# Designing a minibinder against a helix-turn-helix protein

The target was a helix-turn-helix protein from Gammaproteobacteria, or possibly one domain of it: MAIPAPDQTEQDRRILTEATVNAATQLGLTNSRLAEVIGVSDSTVSRMKRGRYHLDPGAKEWELSLLLVRLFRSLGAICAGDGAVMRQWMASHNRDLRGVPEEAIRRVDGLVEVVDYLDAHRAVA

The starting design was an 82-residue minibinder: SREEKMKELVREKDVSSPEVRELLQRTGVDILLEAKSIEDVKKLREEIKKMEGVSEETKEFWVKILDSRIRILEQIEAQKRR

Folding the sequences together gives this model.
């Protein structure tokens, strides 16, 4: 099995950037927290929200944003798209994760853990 | 507002959007997360190391993601045995 190389067209950059901003907004992340999660500056997040910057497929921000969008979609499926429930879940201590998901995703391994956790629970539902 | 209209458009595309689904498939994030056994994740990690056309920085980051998955999956299996 081979992993396909990233598609780096301008359309894909726009799509992921917009999806990342939407995911962060729906999850209740501040600009500063989103910047920390995907490894960019606060000013970069501001430019993303205004349509003045698109994520760079050659940088870590790309991979971290893909993981965040995956988190959002998995949590949304579990929560039936209820933004208030999703935001509450992100902010609340979770015994299985032994921490608060919003805090955990500040680290790459925490982001991966949350995604794996949600994927496992989506399959049961 | 424009922000509200943008959110609604992106939300609708995210839920059933072939563009976002196709992007996730093309970028390999779903493949990086689809392997469920520790054995399959380890196999994928070795395939990535040999991959051509991808920068070493990107490979290192993908390997970091897969290493994190291995650690987490091992923890999950250990919890099931308790």
């Amino acid at each position: 099995m081979a992993i396909p190389a990233p598609d780096q067209t301008e359309q894909d950059r726009r799509i992921l950037t917009e999806a990342t901003v939407n995911a962060a907004t729906q999850l209740g992340l501040t600009n500063s927290r989103l910047a920390e999660v995907i490894g960019v500056s606060d000013s970069t997040v501001s430019r993303m929200k205004r349509g003045r910057y698109h994520l760079d497929p050659g940088a870590k921000e790309w991979e971290l944003s893909l993981l965040l969008v995956r988190l959002f979609r998995s949590l949304g499926a579990i929560c039936a798209g209820d933004g208030a429930v999703m935001r509450q879940w992100m902010a609340s201590h979770n015994r299985d994760l032994r921490g608060v998901p919003e805090e955990a995703i500040r680290r790459v391994d925490g982001l991966v853990e949350v995604v794996d956790y949600l994927d496992a629970h989506r399959a049961v539902a | 507002s424009r922000e509200e209209k943008m959110k609604e458009l992106v939300r609708e595309k995210d839920v059933s959007s072939p563009e976002v689904r196709e992007l996730l498939q093309r970028t390999g994030v779903d493949i990086l997360l689809e392997a469920k056994s520790i054995e399959d994740v380890k196999k994928l990690r070795e395939e990535i190391k040999k991959m051509e056309g991808v920068s070493e920085e990107t490979k290192e980051f993908w390997v970091k993601i897969l290493d994190s998955r291995i650690r987490i999956l091992e923890q999950i299996e250990a919890q099931k045995r308790r």

The site on the target was mostly helical. It mixed nonpolar residues, including Ala19, Leu66, Leu67, Val108 and Val112, with charged ones, including Asp12, Glu63, Arg70, Arg73 and Asp116. All structures and binding effects here were computed, so experiments might show something different.

Each trial altered the working design, meaning the best one so far, and was compared with it. The starting design had no reliably predicted position on the target.

## The binder's helices and their placement

In trial 1, R11L/W62F/I72R was expected to hurt binding. The changes removed a charge from helix 1, shrank an aromatic side chain in helix 5 and added a charge farther along it. Neither version docked reliably, so contacts could not explain the result.

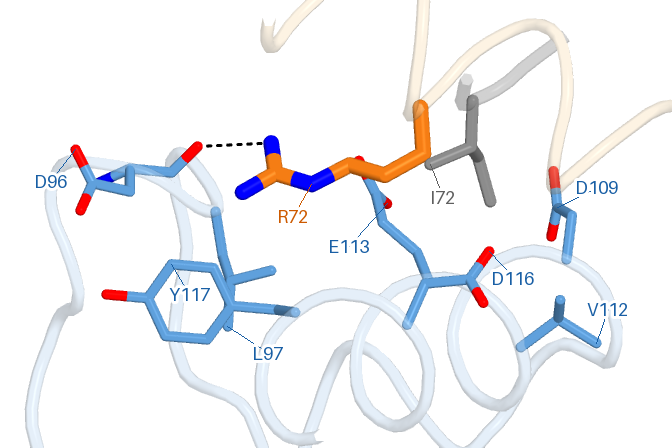
Binder change I72R, with the old side chain in gray, the new one in orange and target residues, including Val112, Glu113 and Asp116, in blue. Throughout, dashed lines are the polar contacts of just the one model drawn; only those that persist from model to model count as bonds in the text.

Trial 2, V10A/E19R, was also expected to hurt. It trimmed a nonpolar side chain in helix 1 and reversed a charge in helix 2, and the placement stayed uncertain.

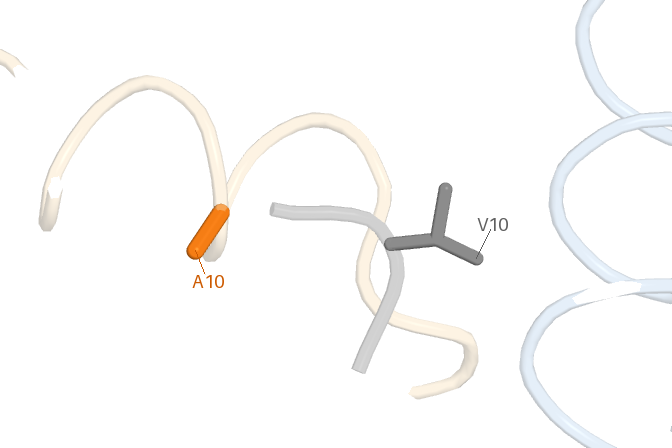
V10A, with the old binder overlaid on the new pose and no target residue near enough to draw.

In trial 3, M6H/L24V/F61K was expected to hurt. All three changes reduced the binder's hydrophobic bulk, but there was no dependable interface to interpret.

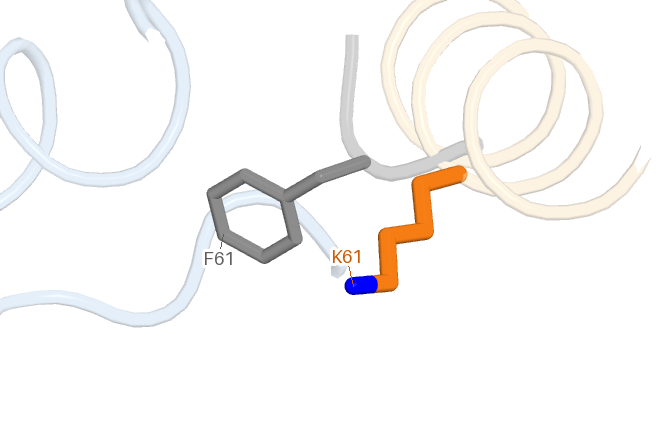
F61K, with the old binder overlaid on the new pose and no target residue within drawing range.

Trial 4 introduced R26K/F61Y, which was expected to hurt. These conservative substitutions preserved a positive charge and an aromatic ring, and the binding mode remained unresolved.

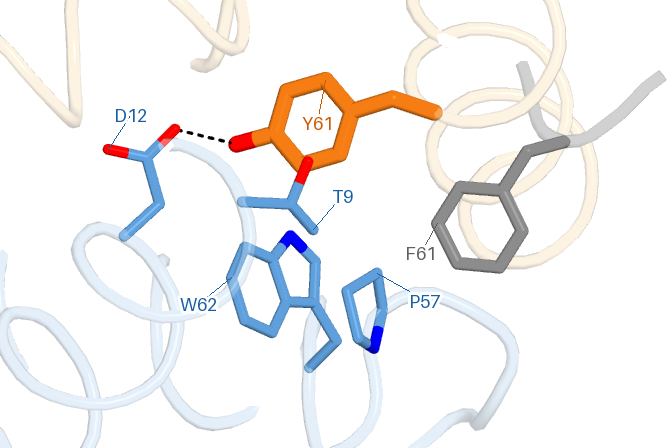
F61Y near target Thr9, Asp12, Pro57 and Trp62, with the old binder overlaid on the new pose.

R26G/G28D, in trial 5, was expected to hurt. Adding or removing glycine alters backbone flexibility, though no trustworthy complex showed whether that mattered here.

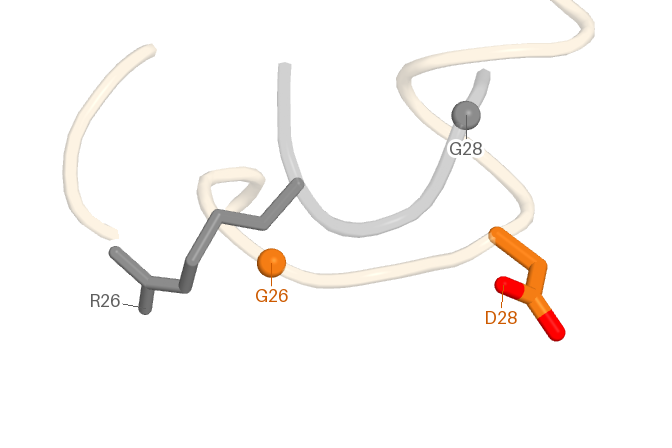
R26G/G28D, with the old binder overlaid on the new pose and no target residue close enough to show.

Trial 6, E19Q/G28D, was expected to hurt as well. It removed a negative charge from helix 2 and put one on helix 3, again without settling the binder's position.

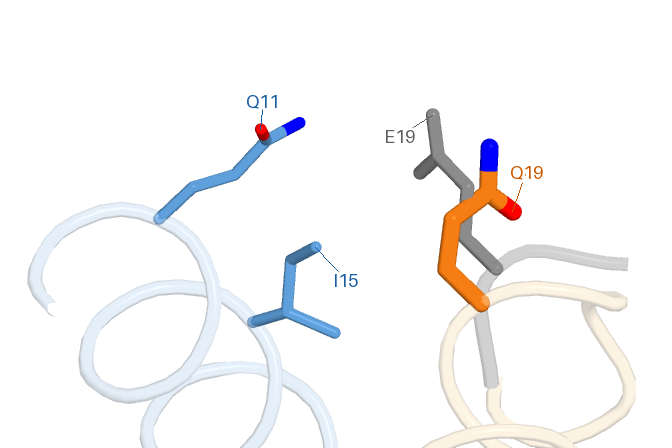
E19Q beside target Gln11 and Ile15.

In trial 7, V10G/D14G/V29I was expected to hurt. The glycines may have destabilized helix 1, but no reliable contacts were available to consult. The starting sequence remained the working design.

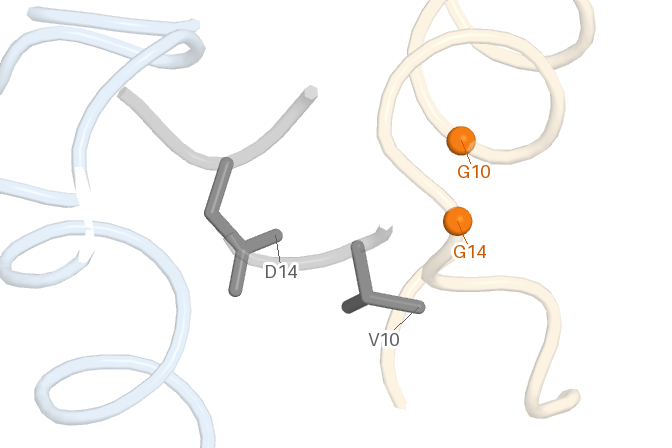
V10G/D14G, with the old binder overlaid on the new pose and no target residue in range.

Trial 8, R21G/V29I, was expected to help greatly. The previously unplaced binder now had a well-defined pose, with its Ile29 against target Leu66 and Leu67 and its Gly21 just grazing target Arg73. Isoleucine's extra carbon may have fitted the leucine patch better, while removing binder Arg21 may have relieved crowding or repulsion near target Arg73. Neither change was tested alone, and V29I had not sufficed alongside the glycines of trial 7. Both changes were carried forward.

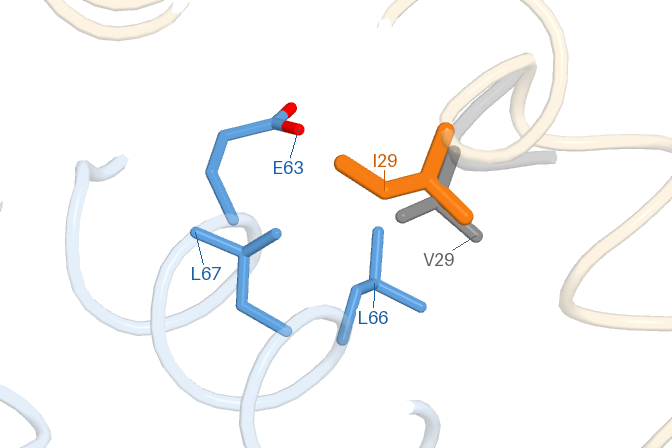
V29I with target Glu63, Leu66 and Leu67.

## The leucine patch and the charges around it

In trial 9, G21R/I29V/F61E was expected to hurt greatly. It undid both retained changes and replaced binder Phe61, which had rested on target Lys60, Glu63, Leu64 and Val108. The defined pose was lost. Glutamate plausibly suited this partly nonpolar, partly acidic surface poorly, but the reversions alone could have explained the loss.

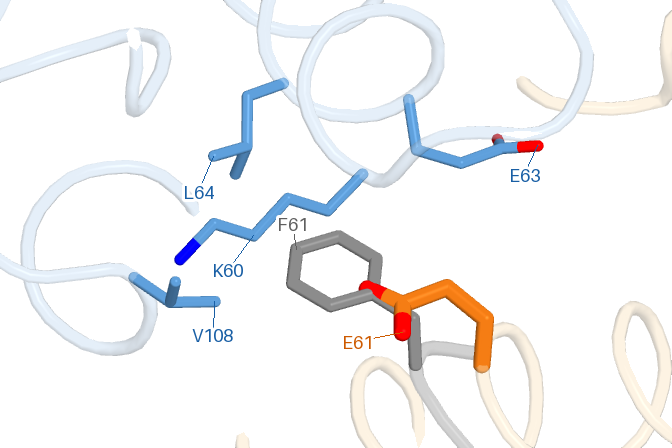
F61E with target Lys60, Glu63, Leu64 and Val108.

R2P/E34D, in trial 10, was expected to help. Binder Glu34 had made no lasting target contact, whereas Asp34 formed a salt bridge with target Arg70, despite lying near the like-charged target Asp119. The shorter side chain may have positioned its carboxylate better. Binder position 2 had no stable contact before or after, although an indirect benefit from proline remained possible. Elsewhere, binder Met51 reached target Met1, binder Glu8 lost its salt bridge to target Arg87, and binder Arg11 left target Asn22 and Gln26. Both changes entered the working design.

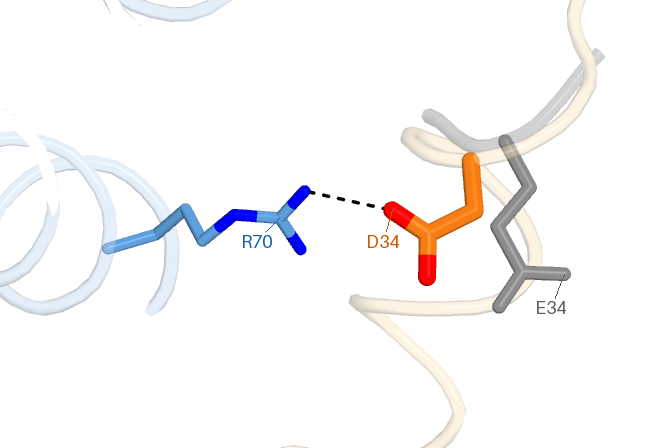
E34D beside target Arg70.

Trial 11, E12N/R26K, was expected to hurt greatly. Binder position 12 made no persistent contact in either form, and binder Lys26 lay against target Asp12, keeping the salt bridge that arginine had made. The contacts did not explain so large a loss.

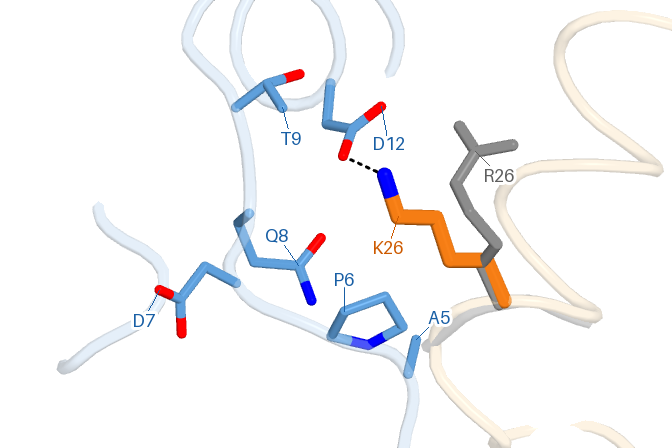
R26K with target Asp12 and the stretch from Ala5 to Thr9.

In trial 12, E12D/L24I was likewise expected to hurt greatly. Binder Leu24 had nestled against target Val69 and Arg70, while binder Glu12 had no steady partner. Afterward, the binder could not be placed reliably. Isoleucine branches closer to the backbone than leucine and may have fitted poorly, though E12D could have contributed.

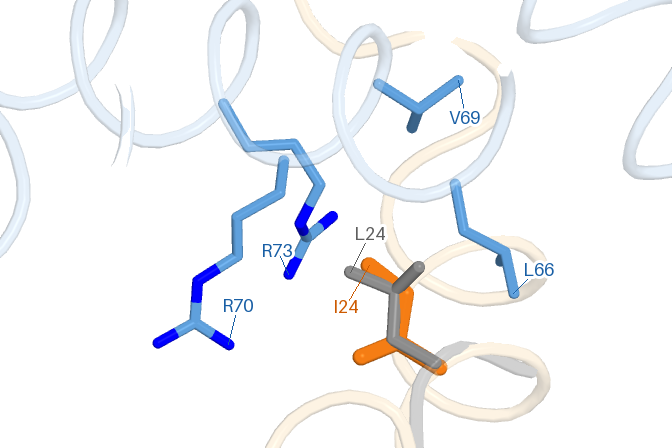
L24I among target Leu66, Val69, Arg70 and Arg73.

## Binder helix 5 and the edges of the site

Trial 13, S16F/T27S/F61L, was expected to make little difference. Binder Phe16 lay on target Phe72 and Arg73, and binder Leu24 also reached Arg73, but the backbone hydrogen bonds from binder positions 16 and 17 to that arginine disappeared. Binder Ser27 kept threonine's contact with target Leu66 but lost target Trp62, while binder Leu61 retained phenylalanine's partners. Gains and losses may have canceled out, and the changes were not kept.

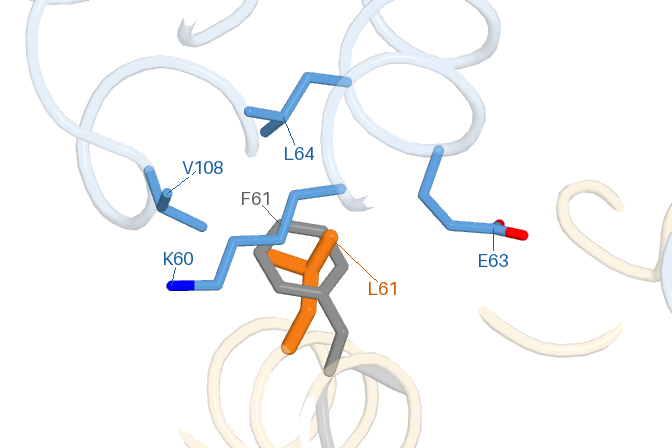
F61L with target Lys60, Glu63, Leu64 and Val108.

In trial 14, D30S/T58L/F61L was expected to help. Binder Thr58 had only brushed target Pro57, Gly58 and Glu63, whereas Leu58 settled against Glu63. Binder Leu61 again covered the same residues as phenylalanine. Binder Ser30 gave up aspartate's salt bridge and scarcely reached target Arg70, while binder Thr27 and Leu33 lost contact with target Trp62 and Val115, respectively. Leucine favors helices and can pack along glutamate's carbon chain, so T58L offered a plausible explanation, but its effect was not isolated. All three changes were carried forward.

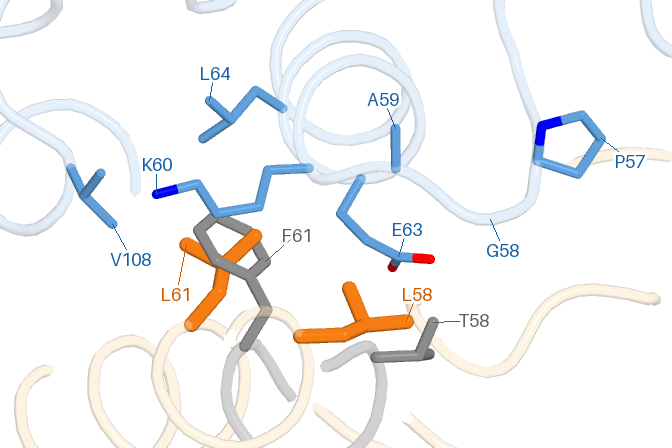
T58L/F61L with target residues including Pro57, Lys60, Glu63, Leu64 and Val108.

D67N/Q75E, in trial 15, was expected to leave binding about the same. Neither helix 5 position engaged the target consistently before or after, which probably explained their tolerance. The working design stayed as it was.

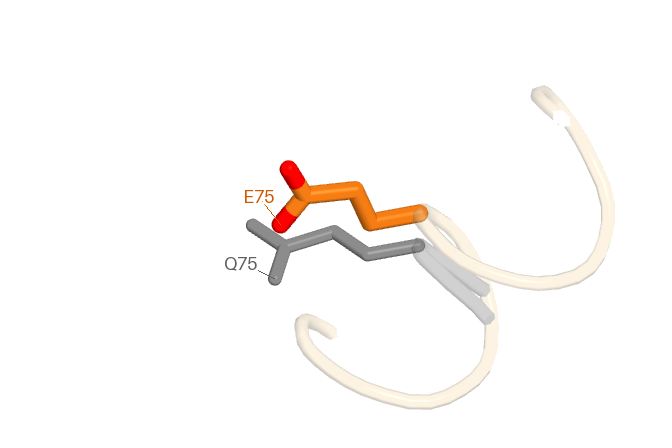
Q75E, with no target residue near enough to draw.

Trial 16, E12N/E57L, was expected neither to help nor to hurt appreciably. Glancing contacts became closer ones: binder Asn12 hydrogen-bonded to target Gln26, and binder Leu57 leaned on target Lys60. Binder Leu33 also regained target Val115, yet these additions brought no clear predicted benefit, and the changes were not retained. The tolerance of E12N here cast suspicion on R26K in trial 11, although the background and accompanying change differed.

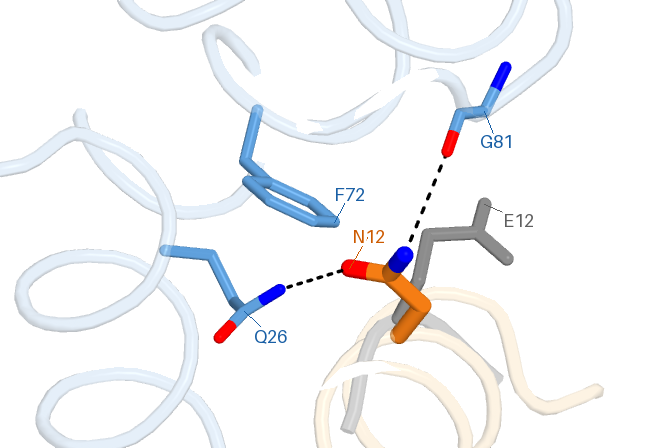
E12N with target Gln26, Phe72 and Gly81.

In trial 17, V15I/I65L/S68K was expected to hurt greatly. Binder Ile15 kept valine's contacts with target Phe72 and Arg73 but lost Ala19, Asn22 and Ala23. Binder Leu65 still met target Leu67 and Val112. Binder Lys68 stayed on target Val112 and traded serine's contact with target Asp109 for a salt bridge to Glu113. Meanwhile, binder Leu33, Leu61 and Ile72 parted from target Leu67, Leu64 and Glu113, respectively. The larger side chains at binder positions 15 and 68 may have displaced the binder, but no single change could be blamed, and none was kept.

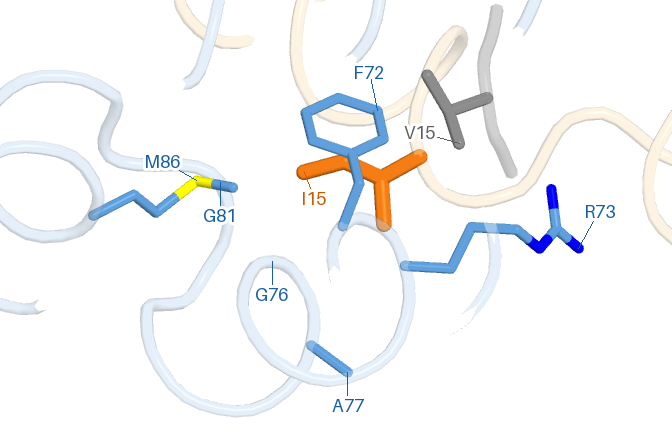
V15I near target residues including Phe72, Arg73 and Ala77, with the old binder overlaid on the new pose.

## The whole interface

The best design came from trial 14 and carried R2P/R21G/V29I/D30S/E34D/T58L/F61L. It had a confidently modelled interface and was predicted to bind far better than the start.

Its sequence was: SPEEKMKELVREKDVSSPEVGELLQRTGISILLDAKSIEDVKKLREEIKKMEGVSEELKELWVKILDSRIRILEQIEAQKRR

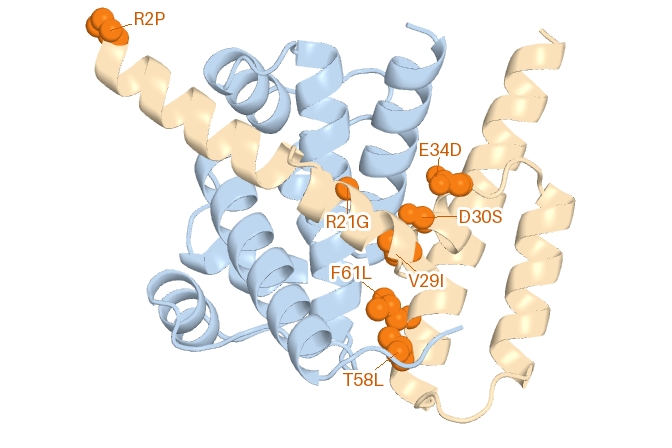
The final complex, with the target in pale blue, the binder in pale orange and side chains that differ from the start as orange spheres.

The predictions favored a nonpolar center, with binder Leu24, Ile29, Leu33 and Ile65 covering the patch around target Leu66 and Leu67. Next to it, binder Leu58, Leu61 and Trp62 gathered around target Glu63, the tryptophan adding a hydrogen bond. Binder Val15, Val20 and Leu23 extended the packing along the target helix bearing Leu16 and Ala19, and binder Ile72 covered target Val112.

Around that center, the favored design paired opposite charges: binder Arg26 with target Asp12, binder Asp34 with target Arg70, and binder Arg69 with target Asp116. It met target Arg73 with backbone hydrogen bonds from binder residues 15 to 17 and a small, uncharged residue at position 21.

Because changes always came in groups, the cautions remained tentative. On the binder, the predictions favored keeping leucine at 24, arginine at 26 and compact side chains at 15 and 68, and avoiding arginine at 21 or a charge at 61. Even conservative swaps accompanied large predicted losses, and an added salt bridge or hydrogen bond did not guarantee a predicted gain.